# Fitting an antibody Fv to cyanobacterial YlqD

This site posed a problem of mixed chemistry. On YlqD, a protein from Cyanobacteriota, the antibody faced a glutamine-rich helix and strands where small hydrophobic side chains lay among charged ones, so it had to bury nonpolar surface while keeping polar groups paired. Nothing was measured in the lab; all structures and outcomes were computed predictions.

Target: MDYVSSSLMLKRPVTVKAIVTTRWKEEVQVQLQGQIQQLDEQMQQIDMQGQRTIEEIQKKGASNPQIDNIKSQVNQKKSELLNKKNQLLQQLQQVQLLELDQEVVQAQMESFFRIEKGDNLVRKLNVEVVLRDGVVEEIRGEL

Starting Fv: VH: QVQLQQSGPGLVKPSGTLSLTCAVSGASVSGVFTWSWVRQSPGRGLEWIGGIAFGGSTAYSPSLKSRVTMSVDQPKNQFSLHLTSVTAADTAVYYCARQQSSRTYWGQGTLVTVSS VL: DIQLTQSPSSLSVSVGDRVTITCRASQAFKHDLAWYQQKPGKAPKLLLYAADKLESGVPSRFSGSGSGTDFTLTISSLQPEDFATYYCQHGSLRMFFGGGTKVEIK

This is the structural model for those sequences.
Amino acid sequence: MDYVSSSLMLKRPVTVKAIVTTRWKEEVQVQLQGQIQQLDEQMQQIDMQGQRTIEEIQKKGASNPQIDNIKSQVNQKKSELLNKKNQLLQQLQQVQLLELDQEVVQAQMESFFRIEKGDNLVRKLNVEVVLRDGVVEEIRGEL
Amino acid sequence: QVQLQQSGPGLVKPSGTLSLTCAVSGASVSGVFTWSWVRQSPGRGLEWIGGIAFGGSTAYSPSLKSRVTMSVDQPKNQFSLHLTSVTAADTAVYYCARQQSSRTYWGQGTLVTVSS
Amino acid sequence: DIQLTQSPSSLSVSVGDRVTITCRASQAFKHDLAWYQQKPGKAPKLLLYAADKLESGVPSRFSGSGSGTDFTLTISSLQPEDFATYYCQHGSLRMFFGGGTKVEIK
């Protein structure tokens, strides 16, 4: 009989969940509101740059079609940012409507685990980590 | 009211790529939900294909992982499924879905037939 | 992978009957189990979530119970519109499904 070690290191998926708490909601809302503010600032910068470009080409005798083309490009870029902003506003609404103590899936990660003769492999492939305000509260599954 | 509207071709040739899109209305595709694809066939029943978590992380069924990708088109508020190297065994009704906690809400379904 | 075993695989019943469908999990989990109704040619429709919580708009004749590994869907008095296939499901990202229980008219 060959008595070489009969254990093996494998990878498994780990589902990371967060518990919906008041603090979790506030932190997510602050992040989303910060992104909205950044989009508003980007739209202001696009307006400023477009105006500078129009003023420059007007000094050089630009035609009305040339000016209109610049305005169209500015409006198109702002429309893209407005769409992103509307999506962030919808996300804010979704966060507000979440019931406390629900679990939200945040990510899937990988971990290593050891398997040996007698283990139930199927049970070891279903691991979840539950976070409360960034702190591991529970690890579910057979480790 | 969140609604899911599927689109994509219902016939795919063997060894080709199955491509489906799910349009989301009433919620942001980048929101707190998980977005998934599930298929159903008489021989295998309901089978999870993959999902996209709130943080943008993707997970795929181990049996399909080498052939499947999912993506999000945030400007269009859509998410998509691509399954390569299809065979007759991939013939099924494909559903997109929104998951929230333990609740799943399903799109209308798209029958995809893999046939020459 | 978590296996969900539904029993029975089919039922032949009459309107007014009490129907009980079971779903047994290969490993225990808390209350993360949902039940769906599916009619031919239609998408699954959510009936119950978190084992025993009724989805909005679902008739109260549907109820759920269980925890750990053994879960039950009950229809207290079967109606004509309840002839369908029923599925249990576990999971929040990766989904695990039962094989289904077809409820047919006797």

Binder residues carry H: or L: for the heavy or light chain, numbered sequentially along each; unprefixed residues belong to the target. Each design was built on, and compared with, the best so far, called the template.

## 1. H:S28Y and H:S30G

The binder bearing H:S28Y and H:S30G was predicted to stick less well than the template. In CDR-H1, H:Ser28 had nestled against Gln87 and Gln91 and hydrogen-bonded along their helix, while H:Ser30 only grazed Gln91. The variant could not be placed reliably; tyrosine may have crowded the helix, or glycine loosened the loop.

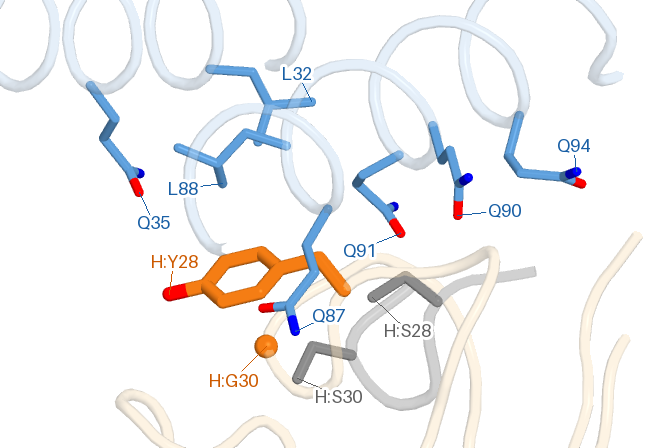
H:S28Y and H:S30G near Gln87, Gln90, Gln91 and Gln94, with old side chains gray, new ones orange and target residues blue. Throughout, dashed lines are the polar contacts of just the one model drawn; only those that persist from model to model count as bonds in the text.

## 2. H:V32A and H:A59F

For predicted binding, H:V32A with H:A59F made the binder far inferior. H:Val32 had rested on Leu98, and H:Ala59 in CDR-H2 on Gln108. No dependable pose emerged, leaving lost hydrophobic contact and excess bulk as possible causes.

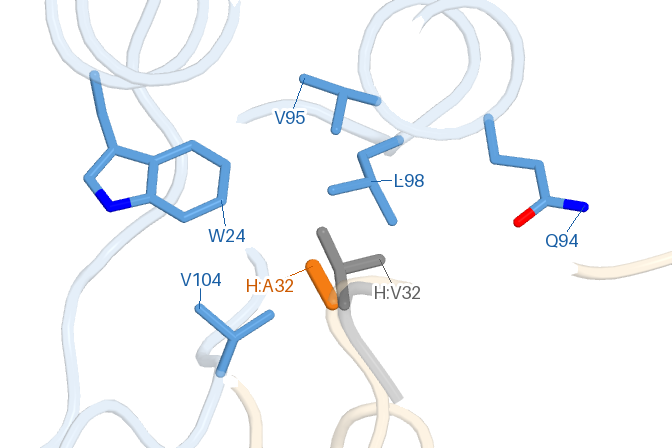
H:V32A among Trp24, Gln94, Val95, Leu98 and Val104.

## 3. H:F33Y and H:T34S

With H:F33Y and H:T34S, modelled binding appeared diminished. H:Phe33 had lain against Gln94, and H:Thr34 had brushed Val105. Both swaps made CDR-H1 more polar, perhaps raising the cost of shedding water, but the pose was too uncertain to tell.

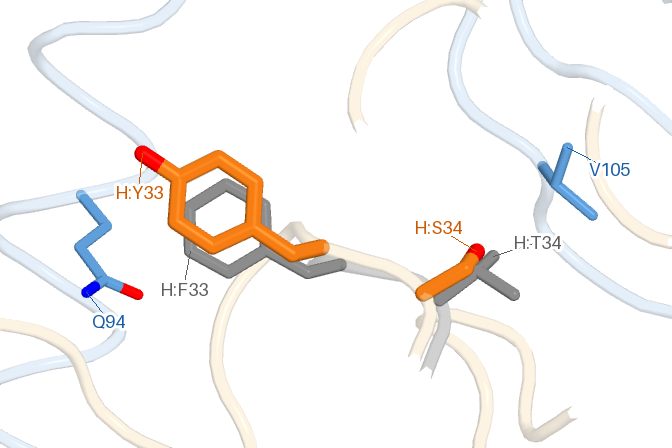
H:F33Y and H:T34S with Gln94 and Val105.

## 4. H:S30T and L:S92W

The H:S30T, L:S92W variant's predicted engagement faded sharply. H:Ser30 had been marginal, but L:Ser92 in CDR-L3 had hydrogen-bonded to Lys17. An indole would poorly replace that small acceptor, although without a trustworthy pose this remained conjecture.

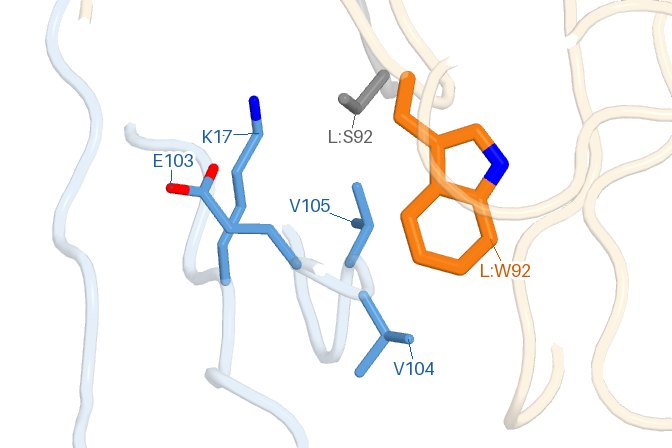
L:S92W beside Lys17, Glu103, Val104 and Val105.

## 5. L:F29Y and L:L93F

The binder carrying L:F29Y and L:L93F was expected to stick better, and became the template. In CDR-L1, L:Phe29 had made no lasting contact. Tyrosine hydrogen-bonded to the backbone of Asn126 and Gly141 and lay against Glu128, Arg140 and Gly141, its hydroxyl apparently anchoring the ring. L:Phe93 simply kept leucine's partners, Val105 and Gln108. Salt bridges also appeared from H:Arg103 to Glu99 and from L:Asp32 to Lys17. The tyrosine seemed the likelier contributor, though it was not tested alone.

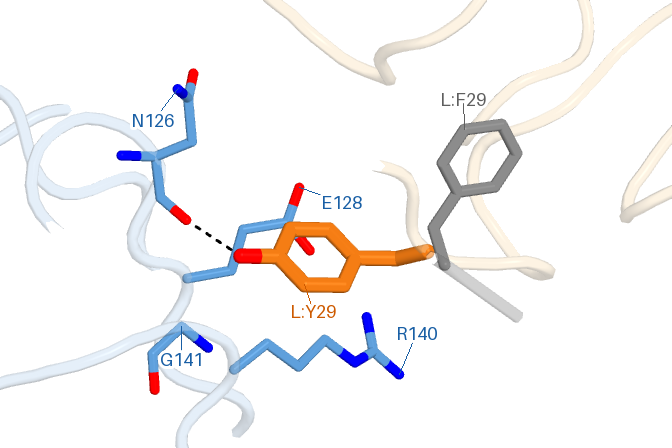
L:F29Y with Asn126, Glu128, Arg140 and Gly141.

## 6. H:F54W and L:H31K

In computed binding, H:F54W with L:H31K proved superior, and both were carried forward. H:Phe54 in CDR-H2 had only skimmed Trp24 and the strand around Val104; the larger indole settled against Trp24 and Val28, a hydrophobic patch on a helix. That plausibly outweighed the losses, for L:Lys31 gave up histidine's hydrogen bond to Glu103, and L:Tyr29 shed several contacts.

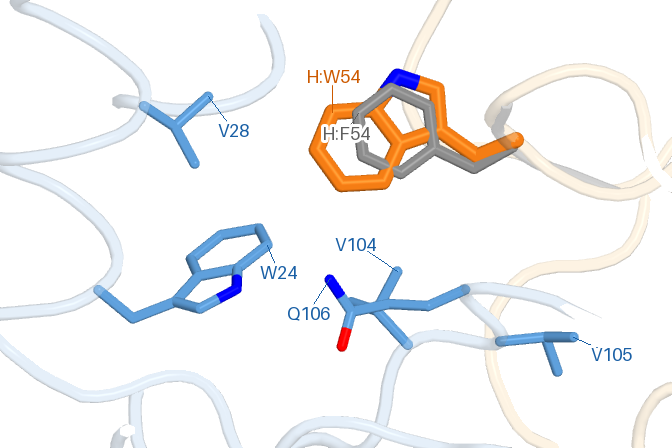
H:F54W near Trp24, Val28, Val104, Val105 and Gln106.

## 7. H:A27I, H:S28T, H:F33L and L:Y29W

With H:A27I, H:S28T, H:F33L and L:Y29W, predicted binding declined. H:Ile27 gained contact with Gln94, but H:Leu33 lost it, and H:Thr28 hydrogen-bonded to Gln87 instead of Gln90 and Gln91. L:Trp29 covered Glu128, Arg140 and Gly141 without tyrosine's hydrogen bond to Arg140. H:Ser57 and H:Pro75 also lost hydrogen bonds, so the added packing may have come at the expense of polar fit.

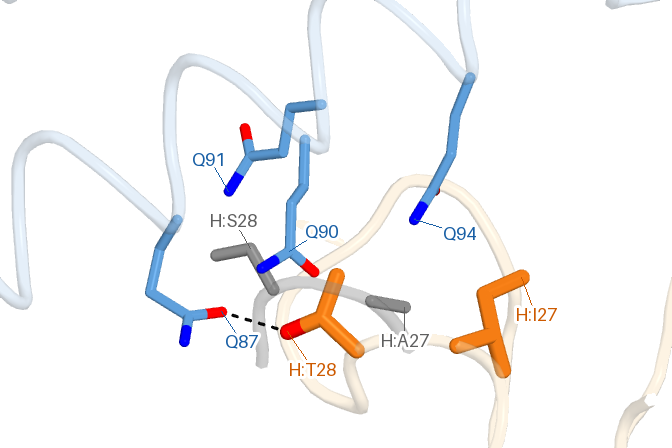
H:S28T and H:A27I alongside Gln87, Gln90, Gln91 and Gln94.

## 8. H:G31Q and H:S101T

Engagement by the H:G31Q, H:S101T variant was modelled as far weaker. Locally, both swaps added contact: H:Gln31 leaned on Gln94, and H:Thr101 in CDR-H3 kept serine's hydrogen bond to the Glu103 backbone while packing against that residue. However, H:Ser28 lost its packing on Gln87 and its hold on Gln91. Replacing glycine may have reshaped CDR-H1.

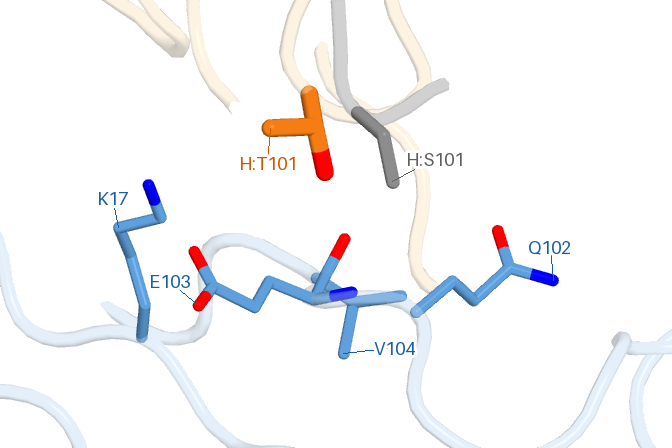
H:S101T with Lys17, Gln102, Glu103 and Val104.

## 9. H:G26Q, H:F33P, L:S92R and L:F93L

The binder bearing H:G26Q, H:F33P, L:S92R and L:F93L was predicted to stick less well. It adopted a different pose, with L:Arg92 salt-bridged to Glu55 but close to Arg52, and L:Leu93 against Gln44 and Met48. H:Gln26 found no stable partner, and H:Pro33 merely grazed Gln51. Repulsion between arginine and Lys17, or proline's constraint on CDR-H1, could have disfavored the original site.

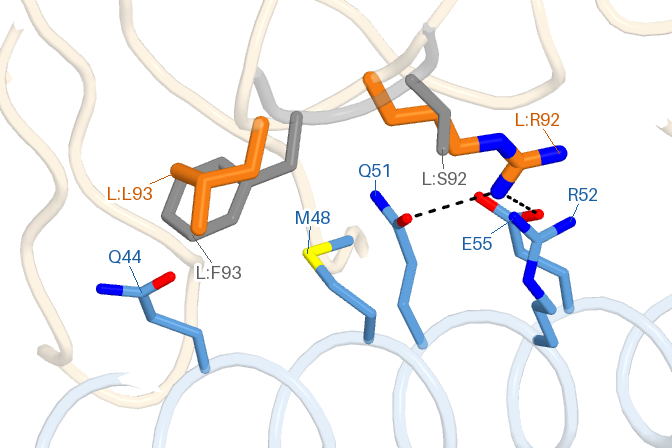
L:S92R and L:F93L near Gln44, Met48, Gln51, Arg52 and Glu55, with the old binder laid onto the new pose.

## 10. H:T34V, L:Q27L, L:S92D and L:F93L

For expected binding, H:T34V, L:Q27L, L:S92D and L:F93L together made a superior binder, which became the template. H:Val34, with a methyl replacing threonine's hydroxyl, now sat against Val105. L:Leu27 traded a hydrogen bond to the Asn126 backbone for packing across Val122, Arg123 and Asn126. L:Asp92 turned the Lys17 hydrogen bond into a salt bridge, despite the nearby negative Glu103. L:Leu93 still covered Val105 and Gln108, and L:Tyr29 regained Asn126 and Glu128. Several swaps thus suited their surroundings, and none could be credited alone.

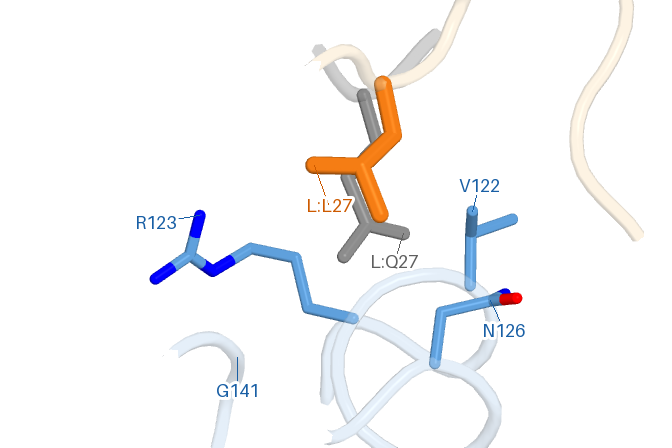
L:Q27L with Val122, Arg123, Asn126 and Gly141.

## 11. H:F33L and L:K30H

With H:F33L and L:K30H, computed binding appeared reduced. Leucine scarcely reached Gln94, echoing design 7 and suggesting that the flat phenyl ring fitted better. L:Lys30 had lacked a steady partner in the template, and histidine only brushed Arg140, but neighboring L:Tyr29 lost its Glu128 contact and its hydrogen bond to Gly141.

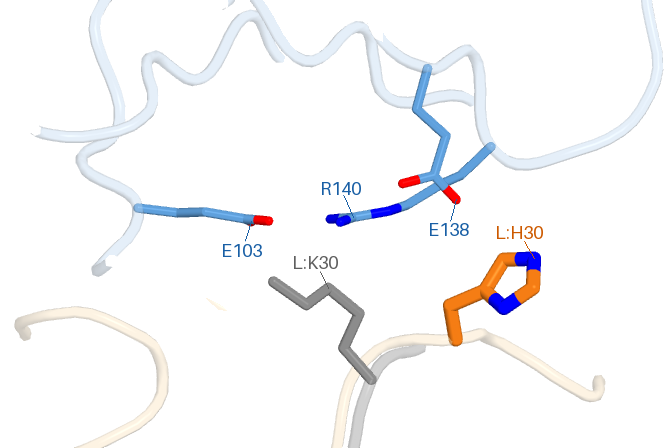
L:K30H near Glu103, Glu138 and Arg140.

## 12. H:V34G, H:S102Y, L:Y29F and L:G91N

Predicted engagement fell steeply for the variant with H:V34G, H:S102Y, L:Y29F and L:G91N, and no reliable pose was found. The swaps removed the side chain touching Val105 and the hydroxyl anchoring L:Tyr29. H:Ser102 and L:Gly91 had made no persistent target contacts, but enlarging them might have disturbed the CDR3 loops.

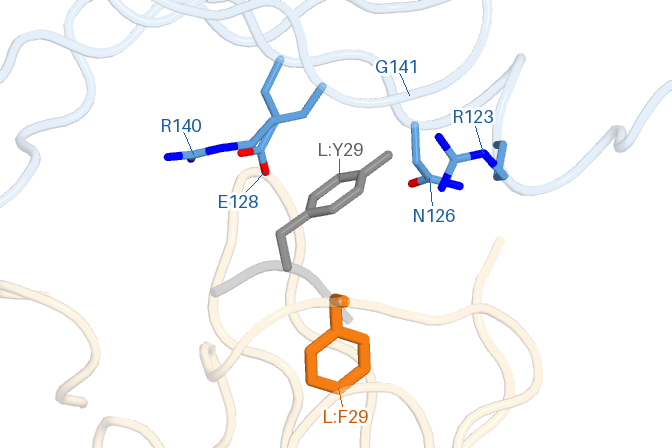
L:Y29F near Asn126, Glu128, Arg140 and Gly141, with the variant laid onto the earlier design's pose.

## 13. H:W54F, L:L27Q, L:Y29F and L:D92S

The binder carrying H:W54F, L:L27Q, L:Y29F and L:D92S was expected to stick far less well. These swaps restored four starting residues. H:Phe54 touched Val104 instead of Trp24 and Val28, L:Gln27 kept only Arg123, L:Phe29 disengaged, and L:Ser92 offered Lys17 just a hydrogen bond. This supported the template's four residues as a group, without ranking them.

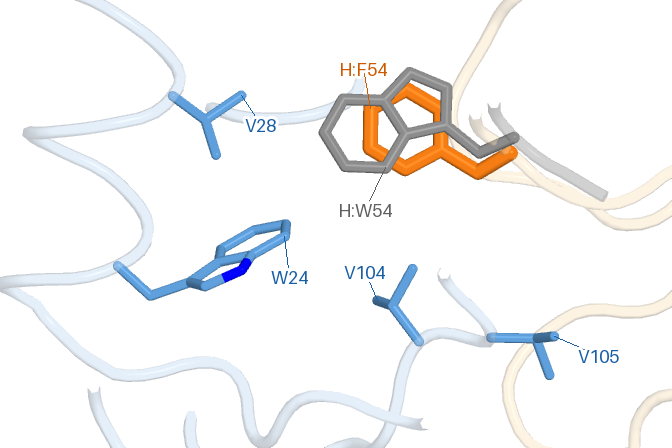
H:W54F with Trp24, Val28, Val104 and Val105.

## 14. H:R103V and L:D92F

In modelled binding, H:R103V with L:D92F was far inferior. Phenylalanine forfeited the Lys17 salt bridge and made no stable contact; the pose shifted, and H:Ser28 let go of Gln87 and Gln91. Like design 4, this suggested that an aromatic suited L:92 poorly. Neither arginine nor valine at H:103 held the target steadily, though an indirect effect remained possible.

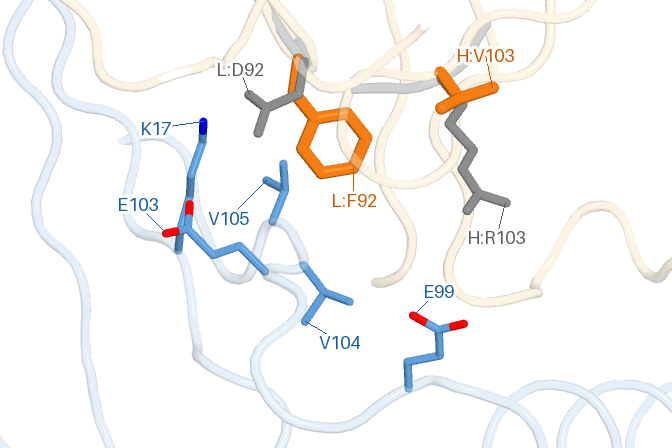
L:D92F and H:R103V near Lys17, Glu99, Glu103, Val104 and Val105.

## 15. H:S57T and H:S101R

With H:S57T and H:S101R, predicted binding appeared weakened. H:Thr57 lay against Ala107 and Gln108 but lacked serine's hydrogen bond to the Gln108 backbone. H:Arg101 hardly touched Glu103, despite their opposite charges, and lost serine's bonds to Gln102 and the Glu103 backbone. Short hydroxyl side chains probably fitted this strand more precisely.

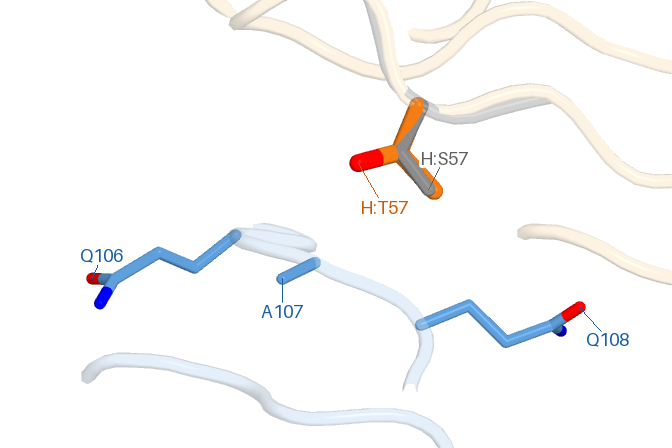
H:S57T alongside Gln106, Ala107 and Gln108.

## What the predictions favored

Design 10 was the best overall, with a confidently modelled interface and far better predicted binding than the start. It carried H:T34V, H:F54W, L:Q27L, L:F29Y, L:H31K and L:S92D.

Final Fv: VH: QVQLQQSGPGLVKPSGTLSLTCAVSGASVSGVFVWSWVRQSPGRGLEWIGGIAWGGSTAYSPSLKSRVTMSVDQPKNQFSLHLTSVTAADTAVYYCARQQSSRTYWGQGTLVTVSS VL: DIQLTQSPSSLSVSVGDRVTITCRASLAYKKDLAWYQQKPGKAPKLLLYAADKLESGVPSRFSGSGSGTDFTLTISSLQPEDFATYYCQHGDLRMFFGGGTKVEIK

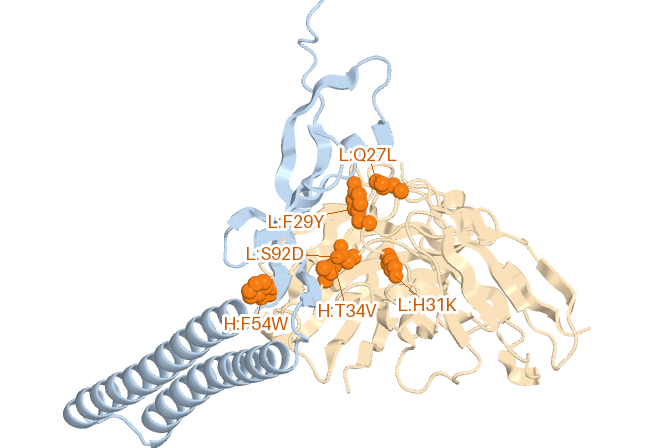
The final complex, with the target pale blue, the binder pale orange and side chains differing from the start as orange spheres.

Although no swap was tested alone, the predictions favored hydrophobic side chains where the target offered nonpolar surface: H:Trp54 at Trp24 and Val28, H:Val32 at Leu98, H:Val34 and L:Leu93 at Val105, and L:Leu27 at Val122 and Arg123. They favored tyrosine at L:29, to bond with the Asn126 and Gly141 backbone, and aspartate at L:92, opposite Lys17. The glutamine-rich helix was best met by H:Ser28 and H:Phe33, and the Gln102–Gln108 strand by serines at H:57 and H:101.

The changes to avoid, judging by the designs that contained them, were aromatics or positive charge at L:92, loss of the L:29 hydroxyl, replacement of H:Phe33, and extra bulk at H:28, H:31, H:57 or H:101.